# Side-chain replacements in a nanobody against a bacterial peroxidase

The target is a bacterial peroxidase, or possibly one domain of it: MHDYTQAGLNPREKAIADFAVKVTRAPNTNCPDDIENLRSQGMSDRDIVSLVEIIAYYNMSTRIFESLSTIE

The starting nanobody, numbered sequentially along its chain: QVQLVESGGGSVQAGGSLRLSCAASGSSIIILSAGWFRQAPGKEREGVAALDVLRGRTYYADSVKGRFTVSLDNAKNTVYLQMNSLKPEDTALYYCAADILEIGPSGSLRLHPYWGQGTQVTVSA

This is the structural model for those sequences.
């Protein structure tokens, strides 16, 4: 239903968003091509590690949802 | 720096509708989650609706389910709250908040939460 990765993102932003969605929704489908796609957009290996750490943090602690008392 | 700017608040009679907007300023940002919160005079702030972009899920407070809808337009970096069938008890100052991934020119990344200043919604009987 929600496709939040469409129009308005440049290629690097889109690659980052697509990777973040894939890691979050379907982590067992990750492959070396995912990393090469990010590299092709100019990301260093250090930036890619940082991205993975940010996604992991997001998935463990969705900060704004902690303020919603009735959300499941 | 990123700023969240709410608009669309105002006064409306019970049964009416309003649509709130929350525009994120800035380039090279990705909204990962966004939410709407409200605070009525003398009450604690409460969550109203939220959107989790990475998980593809939406969440609503029980008091607004079926009446309010949260959505996101990535092309405009704008989060919306469509409010229908408004009631006097919906009167409050409404805030947006978002977790935003910022992407620097070199590809460096920062995830940071942002809050808007709020927009007033007043529903008269």
């Amino acid at each position: 239903m929600h496709d939040y990765t469409q129009a308005g993102l440049n290629p690097r932003e889109k690659a980052i968003a697509d990777f973040a969605v894939k890691v979050t929704r379907a982590p067992n489908t990750n492959c070396p091509d995912d990393i090469e796609n990010l590299r092709s957009q100019g990301m260093s290996d250090r930036d890619i590690v940082s991205l993975v750490e940010i996604i992991a943090y997001y998935n463990m602690s969705t900060r704004i949802f902690e303020s919603l008392s009735t959300i499941e | 720096q990123v700023q969240l700017v709410e608009s669309g608040g105002g006064s409306v009679q019970a049964g009416g509708s309003l649509r709130l907007s929350c525009a994120a300023s800035g380039s090279s940002i990705i909204i990962l989650s966004a939410g709407w919160f409200r605070q009525a005079p003398g009450k604690e702030r409460e969550g109203v609706a939220a959107l989790d972009v990475l998980r593809g899920r939406t969440y609503y407070a029980d008091s607004v389910k079926g009446r309010f809808t949260v959505s996101l337009d990535n092309a405009k970096n704008t989060v919306y709250l469509q409010m229908n069938s408004l009631k006097p008890e919906d009167t409050a100052l409404y805030y947006c908040a978002a977790d935003i991934l910022e992407i620097g020119p070199s590809g460096s990344l920062r995830l940071h939460p942002y809050w808007g200043q709020g927009t007033q919604v007043t529903v008269s009987a």

All structures and binding outcomes here are predictions from a model, and none has been measured.

## CDR2 and CDR3

Step 1 puts methionine in place of the binder's Tyr59, a CDR2 residue resting against the target's Phe65 and Ile71. There is reason to expect that this makes binding neither stronger nor weaker. Methionine keeps the contact with Phe65 and loses Ile71, so the aromatic ring appears dispensable. The starting design remains the baseline, the best design so far.

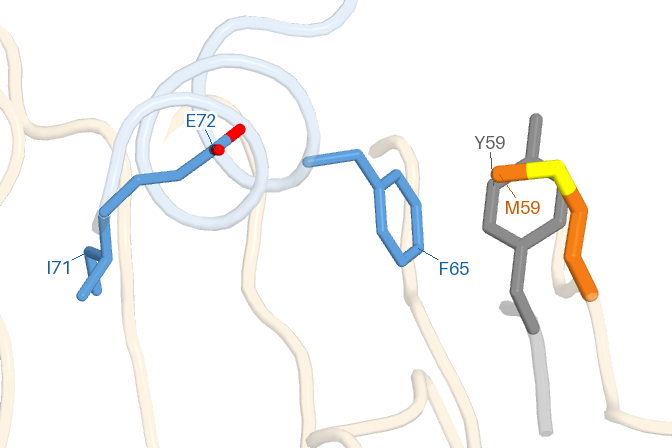
Methionine in place of Tyr59 near the target's Phe65, Ile71 and Glu72, with the old side chain gray, the new one orange and target residues blue. These views use one predicted model apiece and draw its polar contacts as dashes; the description keeps to bonds found in a majority of the models.

Step 2 tries phenylalanine in place of Leu54 in CDR2 and asparagine in place of Ser108 in CDR3. The leucine nestles among the target's Ala20, Val21, Thr24 and Tyr58, with its backbone hydrogen-bonded to Arg25, while the serine only grazes Asp47. The predicted effect on binding is unfavorable. The model cannot place this variant reliably. A rigid ring may crowd the leucine's site, but the two replacements cannot be separated here. Neither is kept.

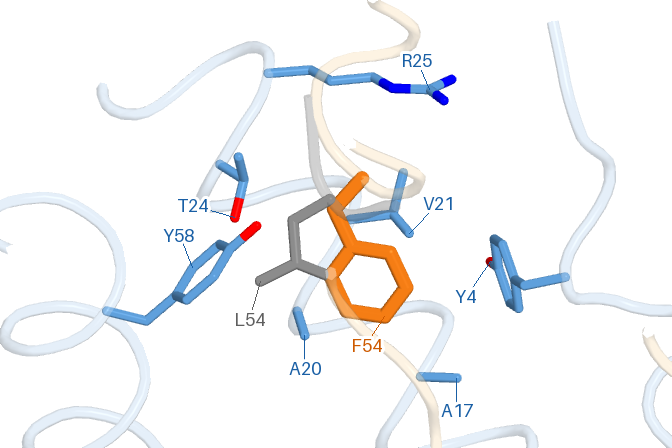
Phenylalanine in place of Leu54, with the target's Ala20, Val21, Thr24, Arg25 and Tyr58.

Step 3 pairs asparagine in place of Ser108 with tryptophan in place of Gly104, a CDR3 residue whose backbone hydrogen-bonds to the target's Arg12. Judged against the baseline, the modelled effect is neutral. Tryptophan merely brushes Arg12, without the hydrogen bond, and asparagine stays at the fringe of Asp47. The pair is dropped, though its tolerance makes phenylalanine the likelier cause of the loss in step 2.

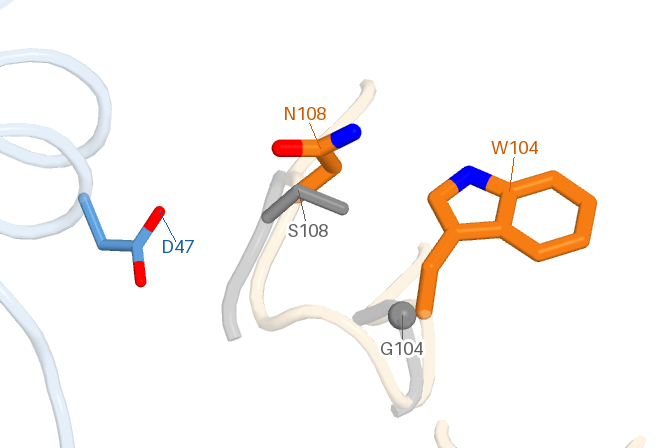
Tryptophan in place of Gly104 and asparagine in place of Ser108, with the target's Asp47.

Step 4 puts glycine in place of Ser106, a CDR3 residue in faint contact with the target's Arg12, Gly42 and Asp47. In simulations of the complex, the variant is predicted to bind about as favorably as the baseline. Only a slight contact with Asp47 remains, suggesting that the serine contributes little. The baseline stands.

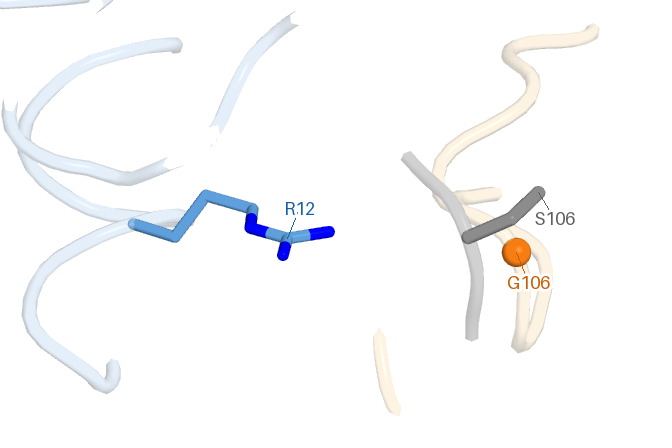
Glycine in place of Ser106, with the target's Arg12.

## CDR1 and CDR2

Step 5 tries valine in place of Ile29, which sits in CDR1 just within reach of the target's Glu13. Binding is expected to stay about the same. Valine is equally peripheral, so removing a carbon probably changes little buried surface. Isoleucine stays.

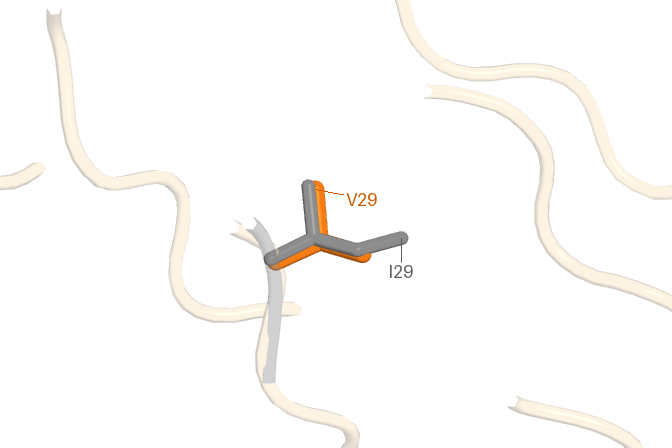
Valine in place of Ile29, with no target residue close enough to be drawn.

Step 6 puts arginine in place of Leu32 in CDR1. The leucine lies against the target's Tyr58 and also hydrogen-bonds to it through the backbone. Evaluated in the model, the replacement is strongly unfavorable for binding. No dependable arrangement of the complex emerges. A plausible reason is that a long, charged side chain is costly to bury where a hydrophobic one covers the tyrosine. Leucine stays.

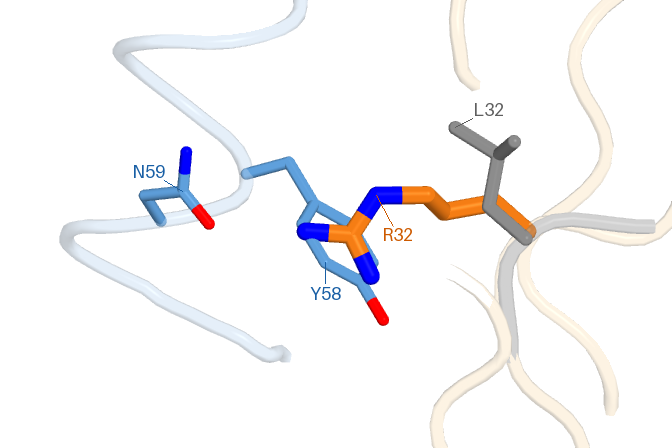
Arginine in place of Leu32, overlaid on the earlier design's pose, with the target's Tyr58 and Asn59.

Step 7 tries phenylalanine in place of Gly56, a CDR2 residue that skims the target's Arg25. The computed effect on binding is neutral. The ring reaches the target's Met1, Tyr4 and Arg25, but elsewhere the binder's Phe37 trades Ser67 and Leu68 for Phe65, and its Ser33 loses Phe65. Gains and losses may cancel, a reminder that added contact need not mean a better design. Glycine stays.

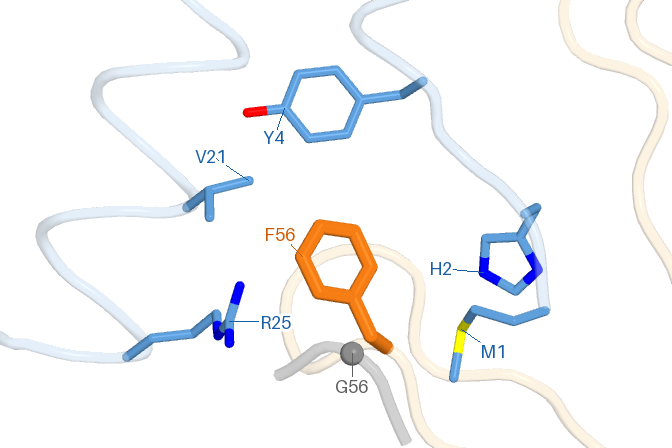
Phenylalanine in place of Gly56, with the target's Met1, His2, Tyr4, Val21 and Arg25.

Step 8 puts isoleucine in place of Leu32, the CDR1 neighbor of the target's Tyr58. In simulations, this variant is computed to bind about as favorably as the baseline. Isoleucine still covers Tyr58, although the backbone hydrogen bond disappears. Together with step 6, this suggests that hydrophobic character matters more here than exact shape. The baseline is unchanged.

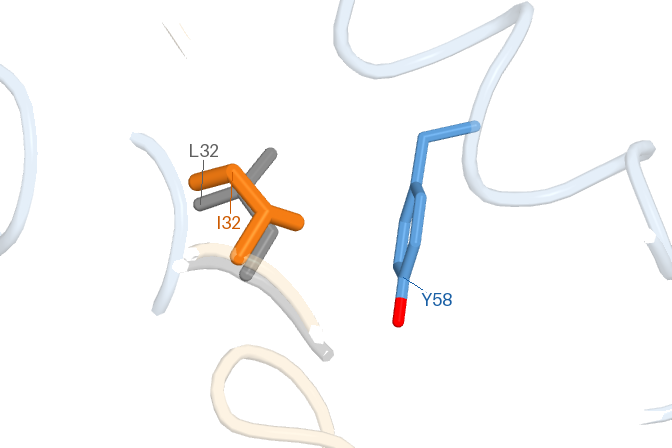
Isoleucine in place of Leu32, with the target's Tyr58.

## CDR3 and the helix carrying the target's Asp47

Step 9 tries valine in place of Leu109, which leans on the target's Leu51 and Ile54. There is reason to expect that this makes binding stronger. Valine keeps both partners and adds the target's Ser50. Its shorter, branched side chain may let the loop sit more snugly against the helix. Val109 joins the baseline.

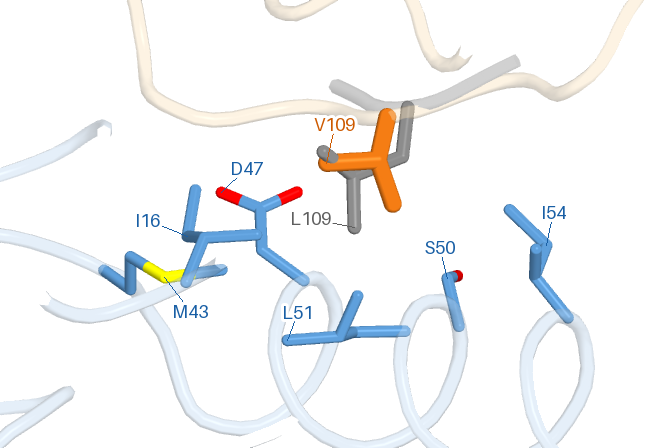
Valine in place of Leu109, with the target's Ile16, Met43, Asp47, Ser50, Leu51 and Ile54.

Step 10 puts valine in place of Gly107, which lightly touches the target's Arg12, Met43 and Asp47. The model's call on binding is unfavorable. Valine retains only a glancing contact with Asp47, and farther away the binder's Asp52 no longer rests against the target's Tyr58. Glycine allows tight turns that valine resists, so the replacement may shift the loop and the binder with it. It is discarded.

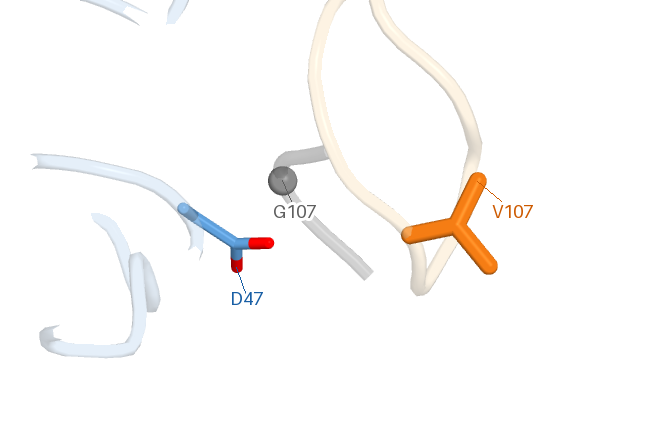
Valine in place of Gly107 near the target's Asp47, with the old binder overlaid on the new pose.

Step 11 tries tyrosine in place of the same Gly107, beside the target's Arg12, Met43 and Asp47. Against the baseline, the predicted effect is a reduction in binding. The variant's position on the target is uncertain, so no new contacts can be read. Both results fit a site that needs glycine's small size or flexibility, and glycine stays.

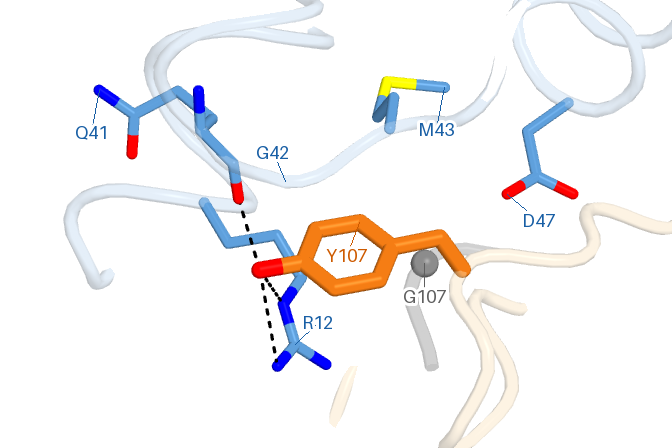
Tyrosine in place of Gly107, with the target's Arg12, Gln41, Gly42, Met43 and Asp47.

## The three loops around the target's Tyr58

Step 12 puts glycine in place of Arg55, a CDR2 residue that hydrogen-bonds to the backbone of the target's Asn59. In simulations, the variant is predicted to bind more favorably than the baseline. Glycine gives up that bond and only brushes the target's Thr24 and Arg25, while the binder's Arg57 comes close to the target's similarly charged Arg63. These contacts do not explain the gain. Gly55 is carried forward.

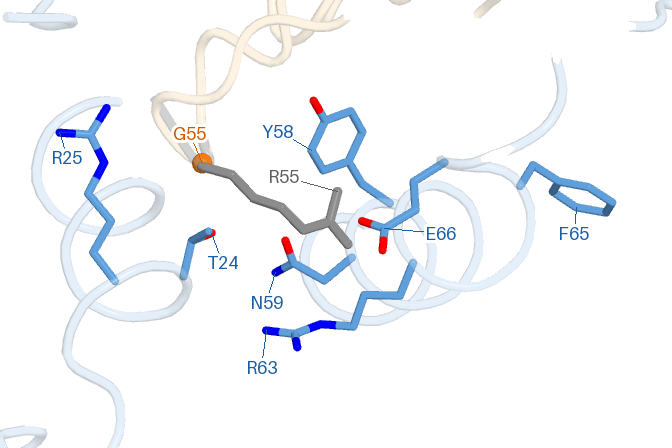
Glycine in place of Arg55, with the target's Thr24, Arg25, Tyr58, Asn59 and Arg63.

Step 13 combines leucine in place of Ile30 in CDR1 with arginine in place of Asp99 in CDR3. In the current baseline, the isoleucine contacts the target's Tyr4, Ile16 and Ala17, and the aspartate hardly reaches Tyr58. The pair is expected to strengthen binding.

Leucine exchanges the target's Ile16 for Leu9, and arginine extends to Ser67 and Leu68. The binder's Phe37 gains the target's Leu68 and Ser69, and the close approach of binder Arg57 to target Arg63 disappears. Fuller packing and less repulsion could both help, but neither replacement can be credited alone. Both enter the baseline.

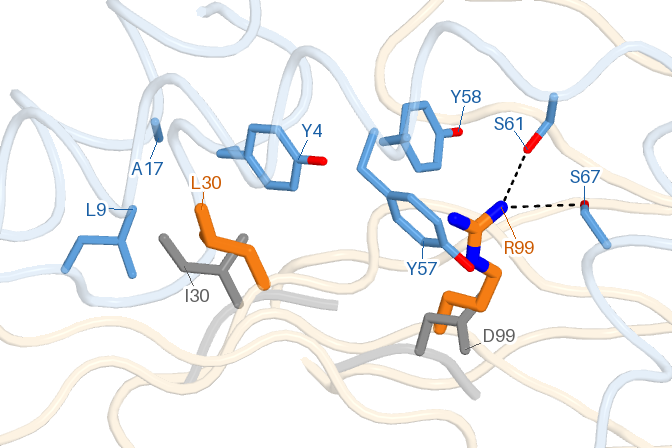
Leucine in place of Ile30 and arginine in place of Asp99, with the target's Tyr4, Leu9, Ala17, Tyr58 and Ser67.

Step 14 tries valine in place of Ile31 in CDR1 and proline in place of the binder's Leu51 in CDR2. The isoleucine's backbone hydrogen-bonds to the target's Tyr4, and the leucine just grazes Ile64. The predicted effect on binding is strongly unfavorable. The model finds no trustworthy placement. Proline lacks a backbone NH and could disrupt the strand leading into CDR2, although valine may share the blame. Both are dropped.

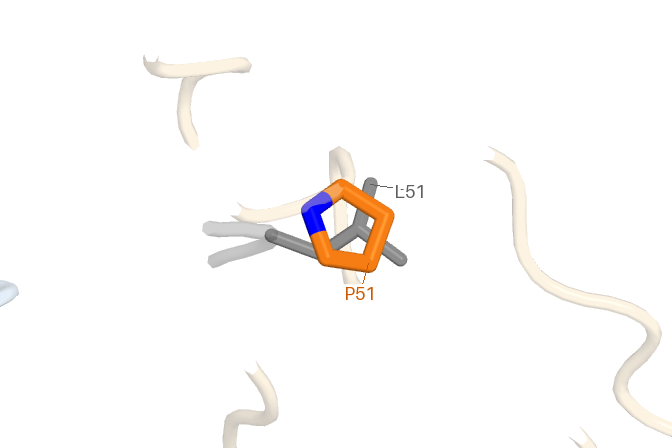
Proline in place of the binder's Leu51, overlaid on the earlier design's pose, with no target residue close enough to be drawn.

Step 15 puts tryptophan in place of the binder's Leu51, at the edge of the target's Ile64, and histidine in place of Leu54. Leu54 now contacts the target's Tyr4 as well as Ala20, Val21, Thr24, Arg25 and Tyr58. The modelled effect is a large reduction in binding. Tryptophan finds no consistent partner, histidine holds only Thr24, with a hydrogen bond to its backbone, and CDR1 loses its grip on Tyr4. The polar ring may suit this largely hydrophobic site poorly, or tryptophan may distort the loop. Neither is kept.

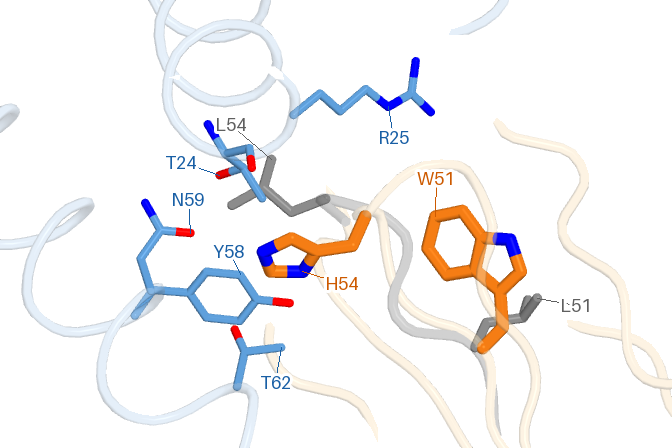
Histidine in place of Leu54 and tryptophan in place of Leu51, with the old binder overlaid on the new pose near the target's Thr24, Arg25 and Tyr58.

Step 16 tries isoleucine in place of Asp52 in CDR2 and serine in place of Gly107 in CDR3. The aspartate lies against the target's Tyr58 and hydrogen-bonds to it, while the glycine skims Arg12, Ile16, Met43 and Asp47. In simulations, the variant is computed to bind far less favorably than the baseline.

Isoleucine, whose side chain cannot hydrogen-bond, contacts the target's Thr62 instead, and the binder's Phe37 loses Phe65, Leu68 and Ser69. Serine gains a hydrogen bond to the target's Arg12, and the binder's Arg57 forms a salt bridge with Glu66, but these evidently do not compensate. Losing either the Tyr58 bond or the glycine could be responsible. The baseline stands.

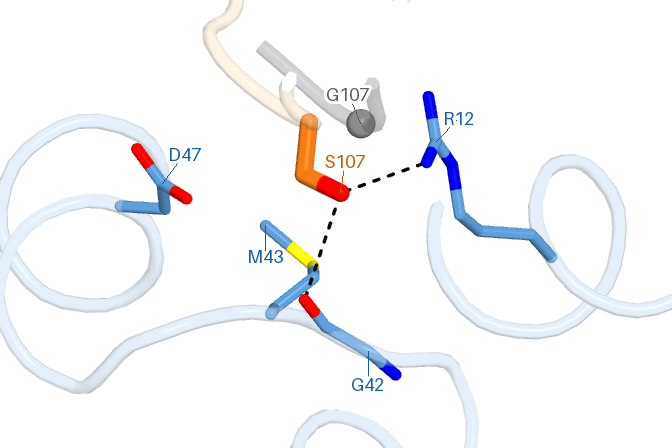
Serine in place of Gly107, with the target's Arg12, Gly42, Met43 and Asp47.

Step 17 puts lysine in place of Leu30, which contacts the target's Tyr4, Leu9 and Ala17, and phenylalanine in place of Leu32, which covers Tyr58. There is reason to expect that binding is neither stronger nor weaker. Lysine keeps only Ala17, whereas phenylalanine preserves the Tyr58 contact and backbone bond and adds the target's Ala20 and Ile55. One replacement may offset the other, and position 32 again accepts a hydrophobic residue. The pair is not adopted.

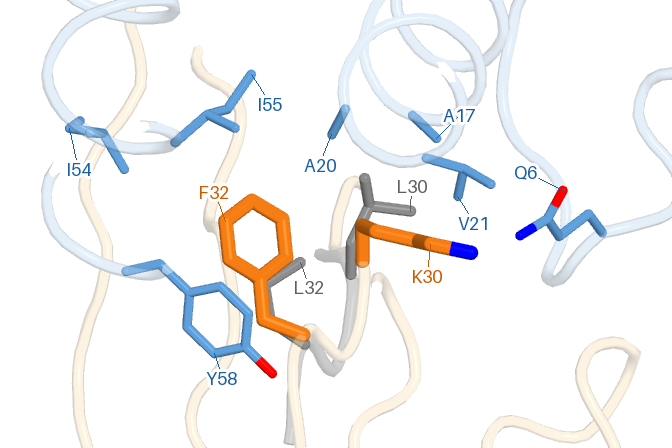
Phenylalanine in place of Leu32 and lysine in place of Leu30, with the target's Ala17, Ala20, Ile55 and Tyr58.

Step 18 tries tryptophan in place of Leu30 and isoleucine in place of Leu54, two leucines that both touch the target's Tyr4. The model's call on binding is strongly unfavorable. Tryptophan leaves the target's Leu9 and spreads onto Ala20 and Val21, while isoleucine loses Tyr4 and Val21. The binder's Ile31 and Val53 also part from Tyr4. The two new side chains may compete for space, though neither is tested alone. Both leucines stay.

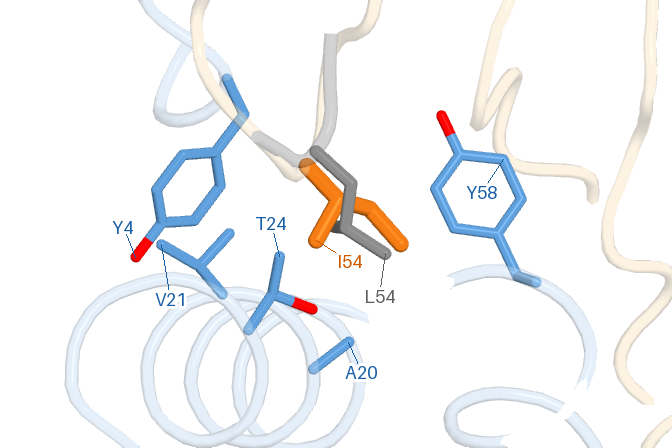
Isoleucine in place of Leu54, with the target's Tyr4, Ala20, Val21, Thr24 and Tyr58.

Step 19 puts arginine in place of Gly55, which lightly touches the target's Thr24 and Arg25. Judged against the baseline, the predicted effect is an improvement. Arginine hydrogen-bonds to the backbone of both Asn59 and Ser61 of the target, and the binder's Asp52 gains contact with Ile64. This reverses step 12, yet both steps are favored. Leu30 and Arg99 have arrived in between and may position the arginine better, so its value seems to depend on its surroundings. Arg55 is kept.

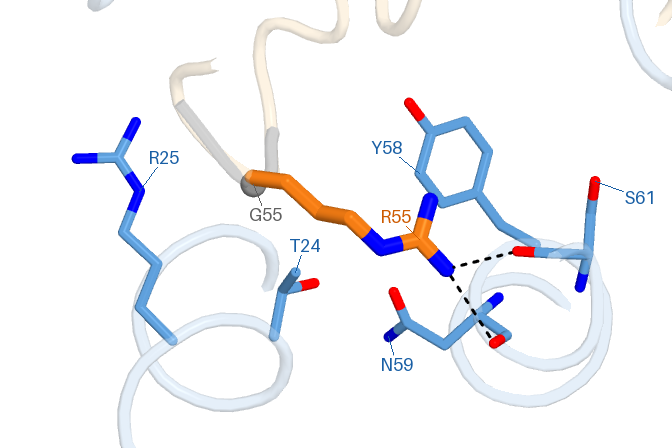
Arginine in place of Gly55, with the target's Thr24, Arg25, Tyr58, Asn59 and Ser61.

## The whole interface

The best design is the one from step 19. It has leucine in place of Ile30, arginine in place of Asp99 and valine in place of Leu109, with position 55 back at its original arginine. It is predicted to bind far better than the starting nanobody, and the model is confident about its interface.

Its sequence is: QVQLVESGGGSVQAGGSLRLSCAASGSSILILSAGWFRQAPGKEREGVAALDVLRGRTYYADSVKGRFTVSLDNAKNTVYLQMNSLKPEDTALYYCAARILEIGPSGSVRLHPYWGQGTQVTVSA

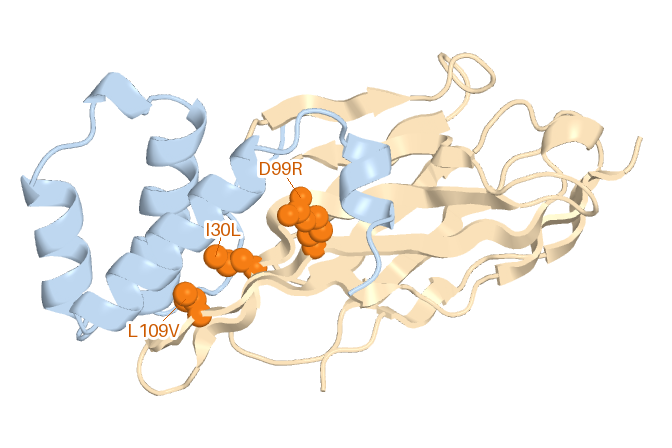
The whole final complex, with the target pale blue, the binder pale orange and side chains that differ from the start as orange spheres.

The predictions favor a binder that surrounds the target's Tyr58, with a hydrophobic residue at 32, a hydrogen-bonding aspartate at 52 and leucine at 54. Leu54 also covers the target's Ala20, Val21 and Thr24, and shares Tyr4 with Leu30, Ile31 and Val53. In CDR3, they favor compact valine at 109 against the target's Ser50, Leu51 and Ile54, with glycine at 107. Arginine at 99, introduced together with Leu30, meets the target's Ser67 and Leu68 beside the binder's Phe37. In that setting, arginine at 55 is favored and reaches the target's backbone.

The clearest things to avoid, according to the model, are arginine at 32 and valine or tyrosine at 107. Replacing the binder's Leu51, Asp52 or Leu54 also looks risky, though each was changed only alongside another residue. The replacements tried at 29, 56, 59, 104, 106 and 108 look tolerable, but offer no predicted gain.